The TFB5 subunit of general transcription and DNA repair factor IIH, from Chlamydomonadales, poses a problem of mixed chemistry. The site offers a strand edge with backbone groups to pair, but around it leucines alternate with arginines and aspartates, so a binder must cover greasy surface while accommodating both kinds of charge. All structures and outcomes here are computer predictions, untested by experiment.

Target sequence: MVSAKKGTLLRSDVPTKVYIVHLNSQYKAEGKKEFIIADLDERTLLINPAYLDEIRAALKKYSDELTFEPTEKQPGQQ

Starting binder: SPEDEIMLEIVADPLPSIKKQFADDPEIVRIVDDIREARRKGDRREAIRLAKKLLKRIGAKLGIEVSFLYIPN

Modelled complex:
């Protein structure tokens, strides 16, 4: 990916921000480029906007899992 | 404008943390303080103007163009 030297100030609720920070840590662990430029407070991140679509997709997938009634087939079970 | 109001809301919450993280830049510190004062006075138009100035100053310091995004709950 080629950076355009842009940053987006992203505000969310606390649990969402925590998940996004976790996602960034997973990227780092996988050898992918990190997308958080600065962690400003509990609800605010400065991020690389090239990753916004991936972040939105991950958030939607995460949110869909939370609305699911308890079952044996929850995505966190391998 | 509705976008300006959203931008101000996004910028305003982390102002204390921004001031702390960018404490080495006196202009950022001053702009943060001025935004907080303008908001306290209810001068929304001035607060928006200053918030845009803050984003441009932060961008200049980091070598980036800064925009904003709010993710609703």
């Amino acid at each position: 990916m080629v950076s355009a030297k842009k940053g987006t100030l992203l505000r969310s609720d606390v649990p969402t921000k925590v998940y996004i920070v976790h996602l960034n840590s997973q990227y780092k662990a996988e050898g992918k480029k990190e997308f958080i430029i600065a962690d400003l407070d509990e609800r605010t991140l400065l991020i690389n906007p090239a990753y916004l679509d991936e972040i939105r997709a991950a958030l939607k997938k995460y949110s869909d899992e939370l609305t699911f009634e308890p079952t044996e087939k929850q995505p966190g079970q391998q | 404008s509705p976008e300006d109001e959203i931008m101000l809301e996004i910028v305003a919450d982390p102002l204390p943390s921004i001031k702390k993280q960018f404490a080495d830049d006196p202009e950022i510190v001053r702009i943060v303080d001025d935004i907080r004062e303008a908001r306290r006075k209810g001068d929304r138009r001035e607060a928006i103007r200053l918030a845009k100035k803050l984003l441009k100053r932060i961008g200049a310091k980091l070598g980036i163009e800064v925009s904003f995004l709010y993710i609703p709950n």

Each variant is compared with its parent, the best design up to that point. Mutations are always in the binder.

## Positions 17 and 68

Binder S17, in the first helix, hydrogen-bonds to the backbone of target L40, while F68, in the strand, grazes target T8 and L9. How would you describe the impact of S17A with F68Y on binding?

Negligible, the prediction suggests, and the parent stays. A17 trades the hydrogen bond for contact with target D41, and Y68 remains peripheral. The serine hydroxyl seems dispensable.

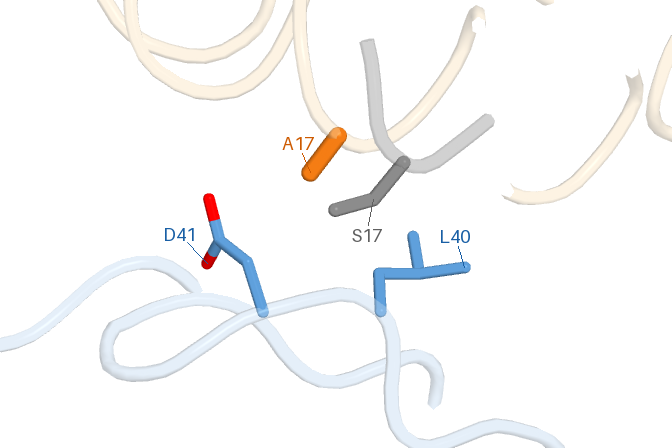
S17A beside target L40 and D41, with the old side chain gray, the new one orange and target residues blue. Dashes in these pictures mark polar contacts in a single prediction; the discussion ignores those that don't recur across predictions.

## Positions 17 and 21

Along the helix from S17, binder Q21 rests on target L40 and hydrogen-bonds to the backbone of D39 and L40. Would you expect S17D with Q21N to loosen the binder's hold?

Yes, the predicted hold loosens, and the parent stays. No reliable binding arrangement emerges. An aspartate near target D39 and D41 may be repelled, though the two mutations are not separated.

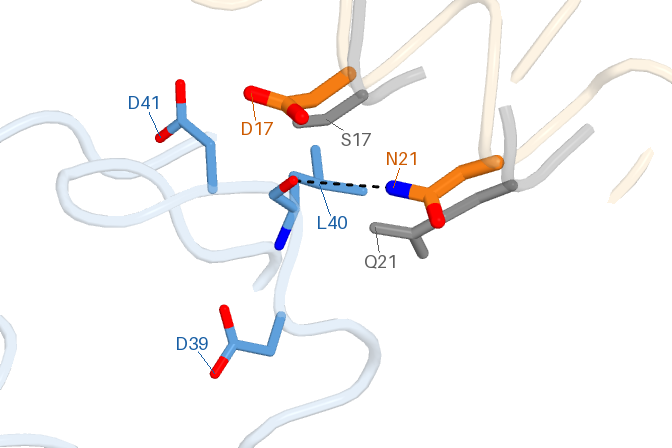
S17D and Q21N with target D39, L40 and D41.

## Positions 10, 55 and 62

Binder I10 lies against target L9 and R11. In the third helix, L55 and L62 skim target L9 and L46, respectively. Is binding preserved in the I10V, L55A, L62I variant?

No, predicted binding is reduced, and the mutations are dropped. The binder's placement becomes uncertain. Trimming hydrophobic side chains could weaken the interface or the binder's own core.

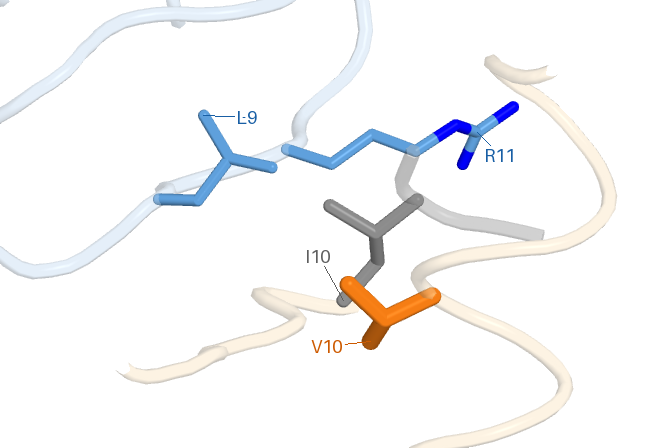
I10V with target L9 and R11.

## Positions 21 and 41

Binder Q21 reaches target D39 and L40, whereas K41, in the second helix, has no lasting target contact. What impact do Q21N and K41R have on binding?

A positive one, by prediction, and this variant becomes the parent. N21 keeps its packing and hydrogen bond with target L40 but lets go of D39, and R41 stays clear of the target. Binder S17 now touches and hydrogen-bonds to target D41, while I10 eases off L9 and R11. The shorter amide may reseat the helix, but neither mutation can take sole credit.

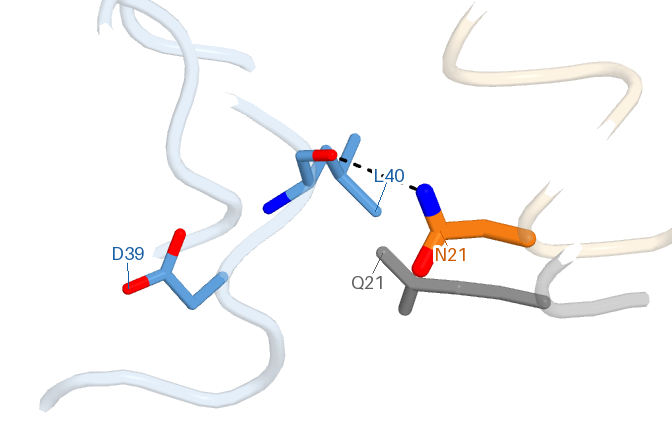
Q21N with target D39 and L40.

## Positions 10 and 68

Binder I10 now only brushes target L9 and R11, as F68 does T8 and L9. Would you expect I10R with F68Y to loosen the hold?

Yes, it is predicted to loosen, so neither is kept. The model finds no convincing complex. F68Y was tolerated earlier, so suspicion falls on placing an arginine beside target R11.

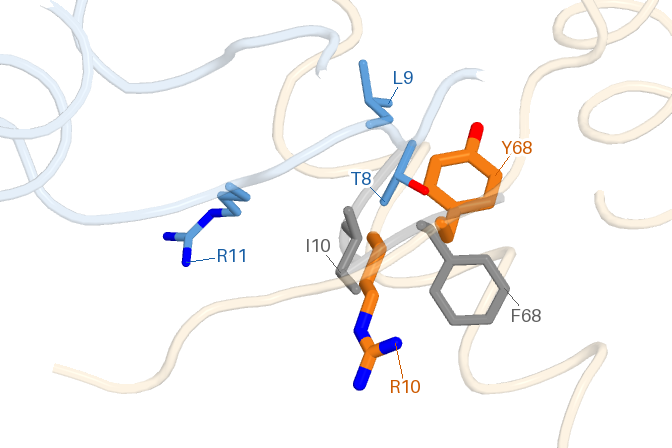
F68Y and I10R with target T8, L9 and R11.

## Positions 3 and 68

Binder E3, early in the first helix, makes no consistent target contact, and F68 just reaches target T8 and L9. Is binding preserved with E3D and F68Y?

Preserved and improved, in the prediction, and both are carried forward. D3 remains off the interface and Y68 at its margin, so the contacts do not explain the gain.

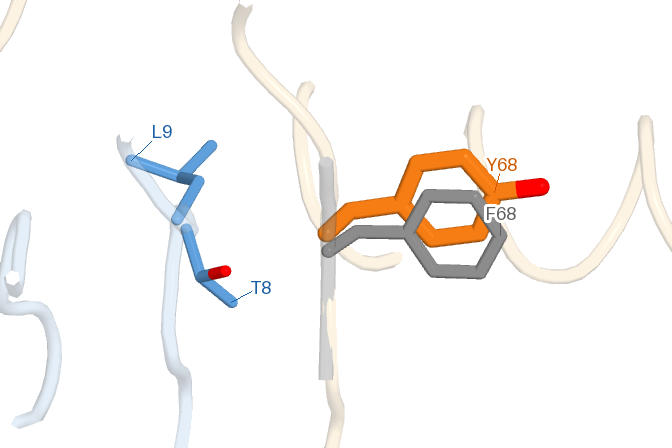
F68Y with target T8 and L9.

## Positions 13, 71 and 73

Binder D13 lies against target R11 in a salt bridge. In the tail, I71 touches target L10 and L59 and pairs its backbone with R11, while N73 touches target D13. How do D13G, I71D and N73R affect binding?

Favorably, the model predicts, making this the new parent. G13 gives up the salt bridge and D71 keeps only the backbone pairing, but R73 bridges to target D13 and leans on L59. Binder L69 gains contact with target L10, and Y70 a hydrogen bond to R43. Binder S17 shifts from target D41 to the L40 backbone, which N21 releases. Arginine plausibly suits this spot by offering both a charge and a long hydrocarbon stem, though its contribution is not isolated.

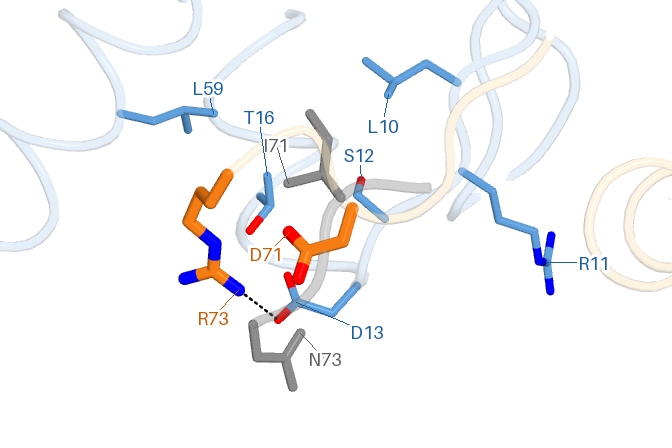
I71D and N73R with target L10, R11, D13 and L59.

## Positions 36 and 69

Binder R36, in the second helix, has no persistent target contact. L69 pairs its backbone with target L9 and R11 and nestles against L10 and L52. Would you expect R36F with L69E to loosen the hold?

Yes, sharply, according to the prediction, and the parent stands. F36 stays off the interface. E69 retains the pairing and L10 contact and forms a salt bridge with target R56, but loses L52, while binder P72 loses target T16. The new bridge probably cannot repay putting a charge among leucines, although R36F may also contribute.

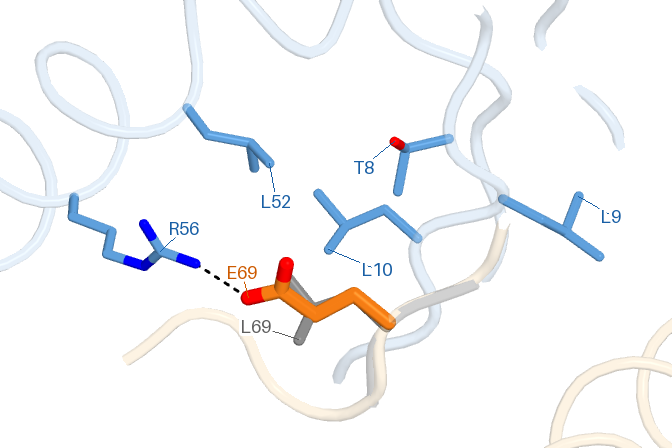
L69E with target L10, L52 and R56.

## Positions 14 and 69

Binder P14, in the first helix, sits on target T44, and L69 on target L10 and L52. Is binding preserved in the P14S, L69E variant?

No, predicted binding falls steeply, and the variant is discarded. It has no dependable docked position. Both mutations make a nonpolar contact polar, and either could be responsible.

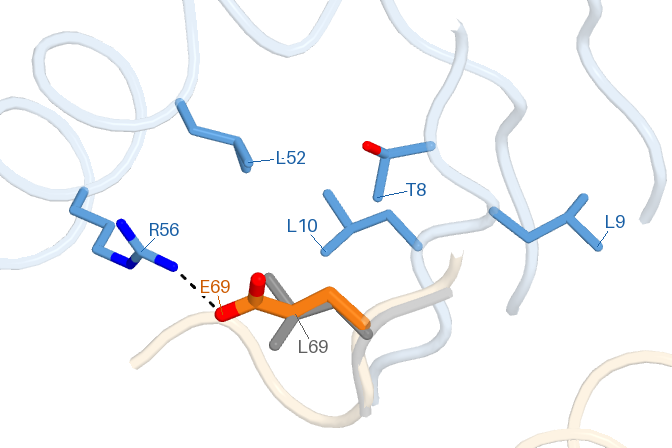
L69E with target L9, L10, L52 and R56.

## Positions 14 and 73

Binder P14 contacts target T44, while R73 engages target D13 and L59. How would you describe the impact of P14H with R73T?

Strongly negative for predicted binding, so the parent is unchanged. The model cannot place this binder with confidence. Histidine may fit poorly where the compact proline sat, and threonine cannot form arginine's salt bridge.

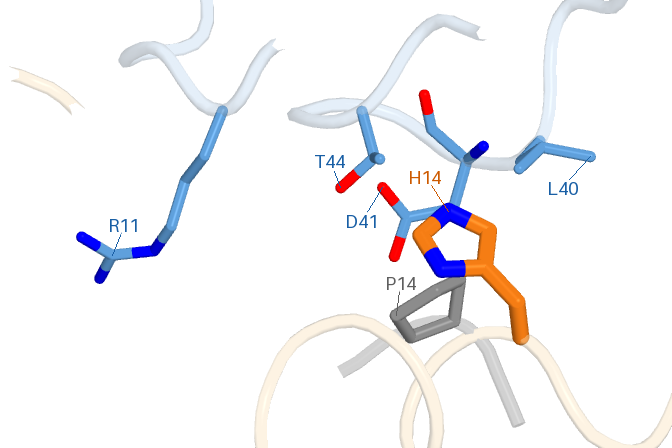
P14H with target R11, L40, D41 and T44.

## Position 72

In the binder's tail, P72 tucks against target L10, T16 and L59, and its backbone hydrogen-bonds to R56. Would you expect P72Y to loosen the hold?

Yes, the modelled hold is far weaker, and proline stays. Y72 finds no stable contact, binder Y70 loses its bond to target R43, and R73 leaves target L59. This lone mutation suggests that the small, rigid ring both fits the hydrophobic patch and positions its neighbors.

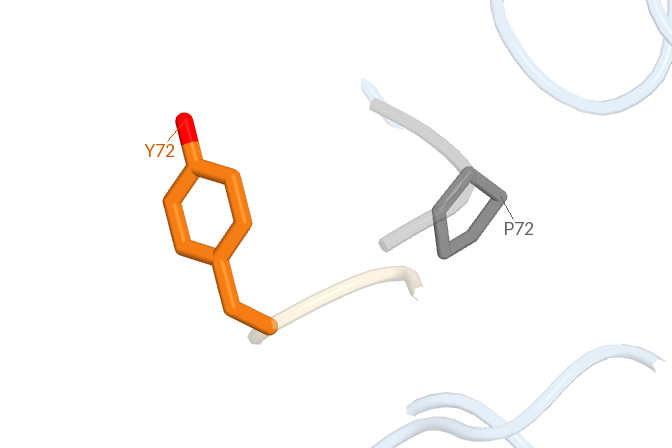
P72Y, with the parent binder superimposed on the variant's pose.

## Positions 17, 69 and 70

Binder S17 touches and hydrogen-bonds to target L40, L69 covers target L10 and L52, and Y70 lies along target R11 while bonding to R43. Does binding survive S17M, L69S and Y70S?

It is predicted to be greatly reduced, and none is kept. No trustworthy complex forms in the model. The serines probably strip the strand of packing surface, and methionine may crowd the helix contact.

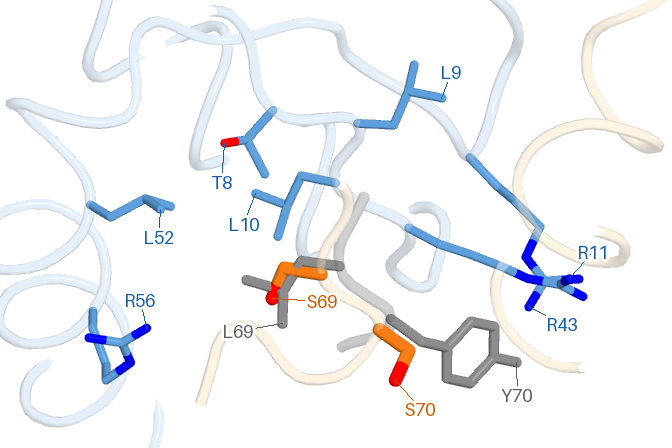
L69S and Y70S with target L10, R11, R43 and L52.

## Position 17

Binder S17 still rests against target L40 and hydrogen-bonds to its backbone. What impact does S17G have on binding?

A positive one, the model predicts, and this becomes the parent. G17 scarcely meets target L40, but binder I18 now settles against it, and N21 hydrogen-bonds to the backbone of target D39. Removing the side chain apparently lets its neighbors fit better, consistent with alanine being tolerated here and the aspartate and methionine variants faring poorly.

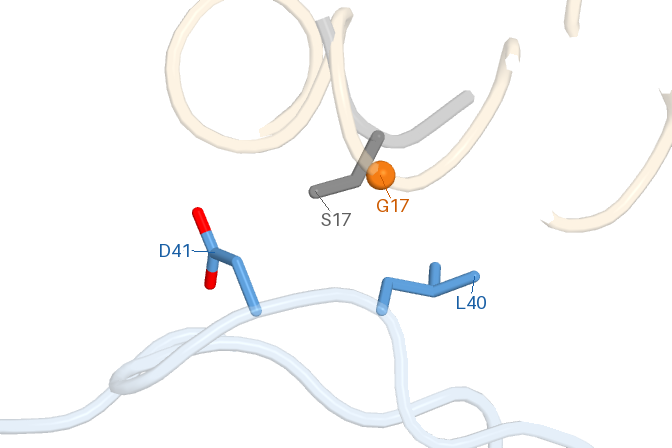
S17G with target L40 and D41.

## Positions 11 and 14

Binder V11 lightly touches target L9, and P14 now rests on both target D41 and T44. Would you expect V11I with P14S to loosen the hold?

Yes, by a large predicted margin, so the parent remains. I11 stays marginal, and S14 touches and hydrogen-bonds to target T44 but loses D41. Binder I18 loses target L40, and N21 its bond to D39. Proline may seat the helix in a way that a new hydrogen bond cannot replace, though V11I could share the blame.

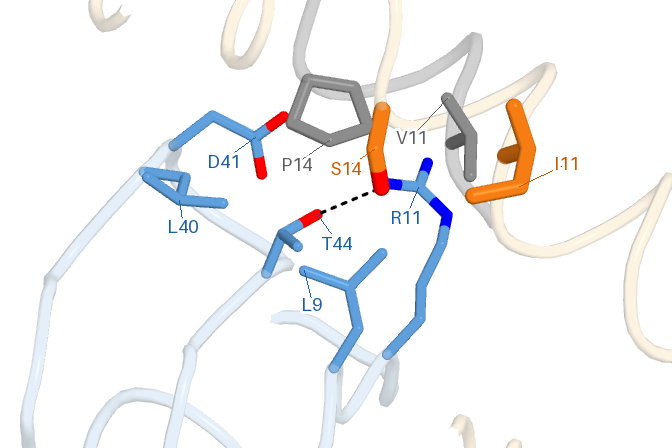
P14S and V11I with target L9, D41 and T44.

## Positions 14 and 65

Binder P14 meets target D41 and T44, while E65 pairs its backbone with target K5 and G7. Is binding preserved with P14S and E65D?

No, computed binding drops heavily, and both are set aside. The binder's position is unresolved. Losing proline is again a likely cause, but aspartate also tends to favor strands less than glutamate does.

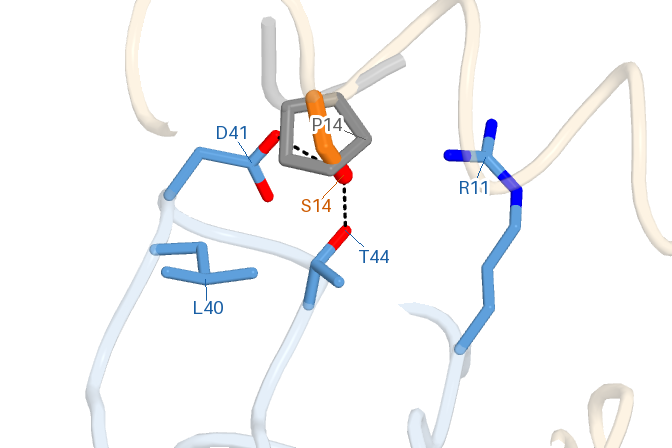
P14S with target L40, D41 and T44.

## Positions 13 and 69

Binder G13 grazes target R11 and D41, and L69 lies against target L10 and L52. How would you describe the impact of G13D with L69E?

Strongly negative, by prediction, and the parent is retained. Binder D13 regains its salt bridge with target R11, and E69 bridges to R56 while again losing L52. In the helix, I10, P14 and I18 lose target R11, D41 and L40, respectively. Added charge pairs seem a poor exchange for this packing.

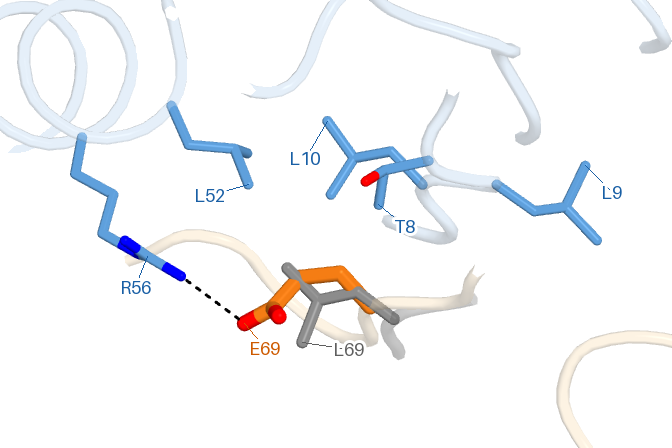
L69E with target L10, L52 and R56.

## What the target wants

The best design carries E3D, D13G, S17G, Q21N, K41R, F68Y, I71D and N73R. It is predicted to bind far better than the starting binder, with a confidently modelled interface.

Final sequence: SPDDEIMLEIVAGPLPGIKKNFADDPEIVRIVDDIREARRRGDRREAIRLAKKLLKRIGAKLGIEVSYLYDPR

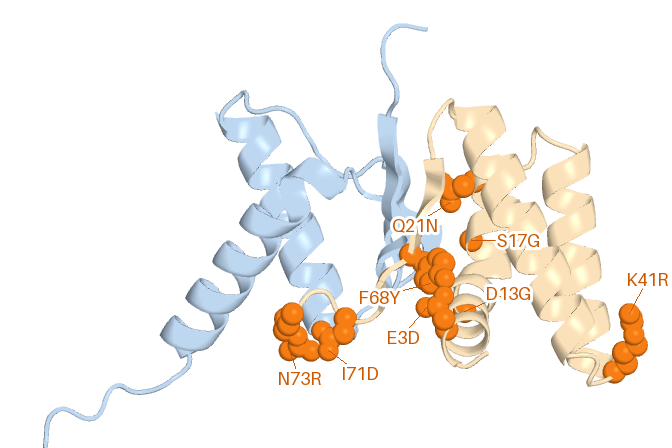
The final complex, with the target pale blue, the binder pale orange and side chains that differ from the start as orange spheres.

The predictions favor a binder strand whose backbone, at positions 65, 67 and 69 and on into 71, pairs with the target's edge from K5 to R11. Around that pairing they favor leucine at 69 against target L10 and L52, tyrosine at 70 by R11 and R43, proline at 72 against L10, T16 and L59, and arginine at 73 opposite target D13.

On the binder's helix, they favor isoleucine at 10 by target L9 and R11, proline at 14 on D41 and T44, and glycine at 17, leaving I18 and N21 room to meet target L40.

They argue against bulk at 72 and, less directly because those mutations came in combinations, against polar residues at 69, replacing P14, arginine at 10, and acidic or large residues at 17. Above all, they disfavor giving up close hydrophobic packing for an extra salt bridge or hydrogen bond.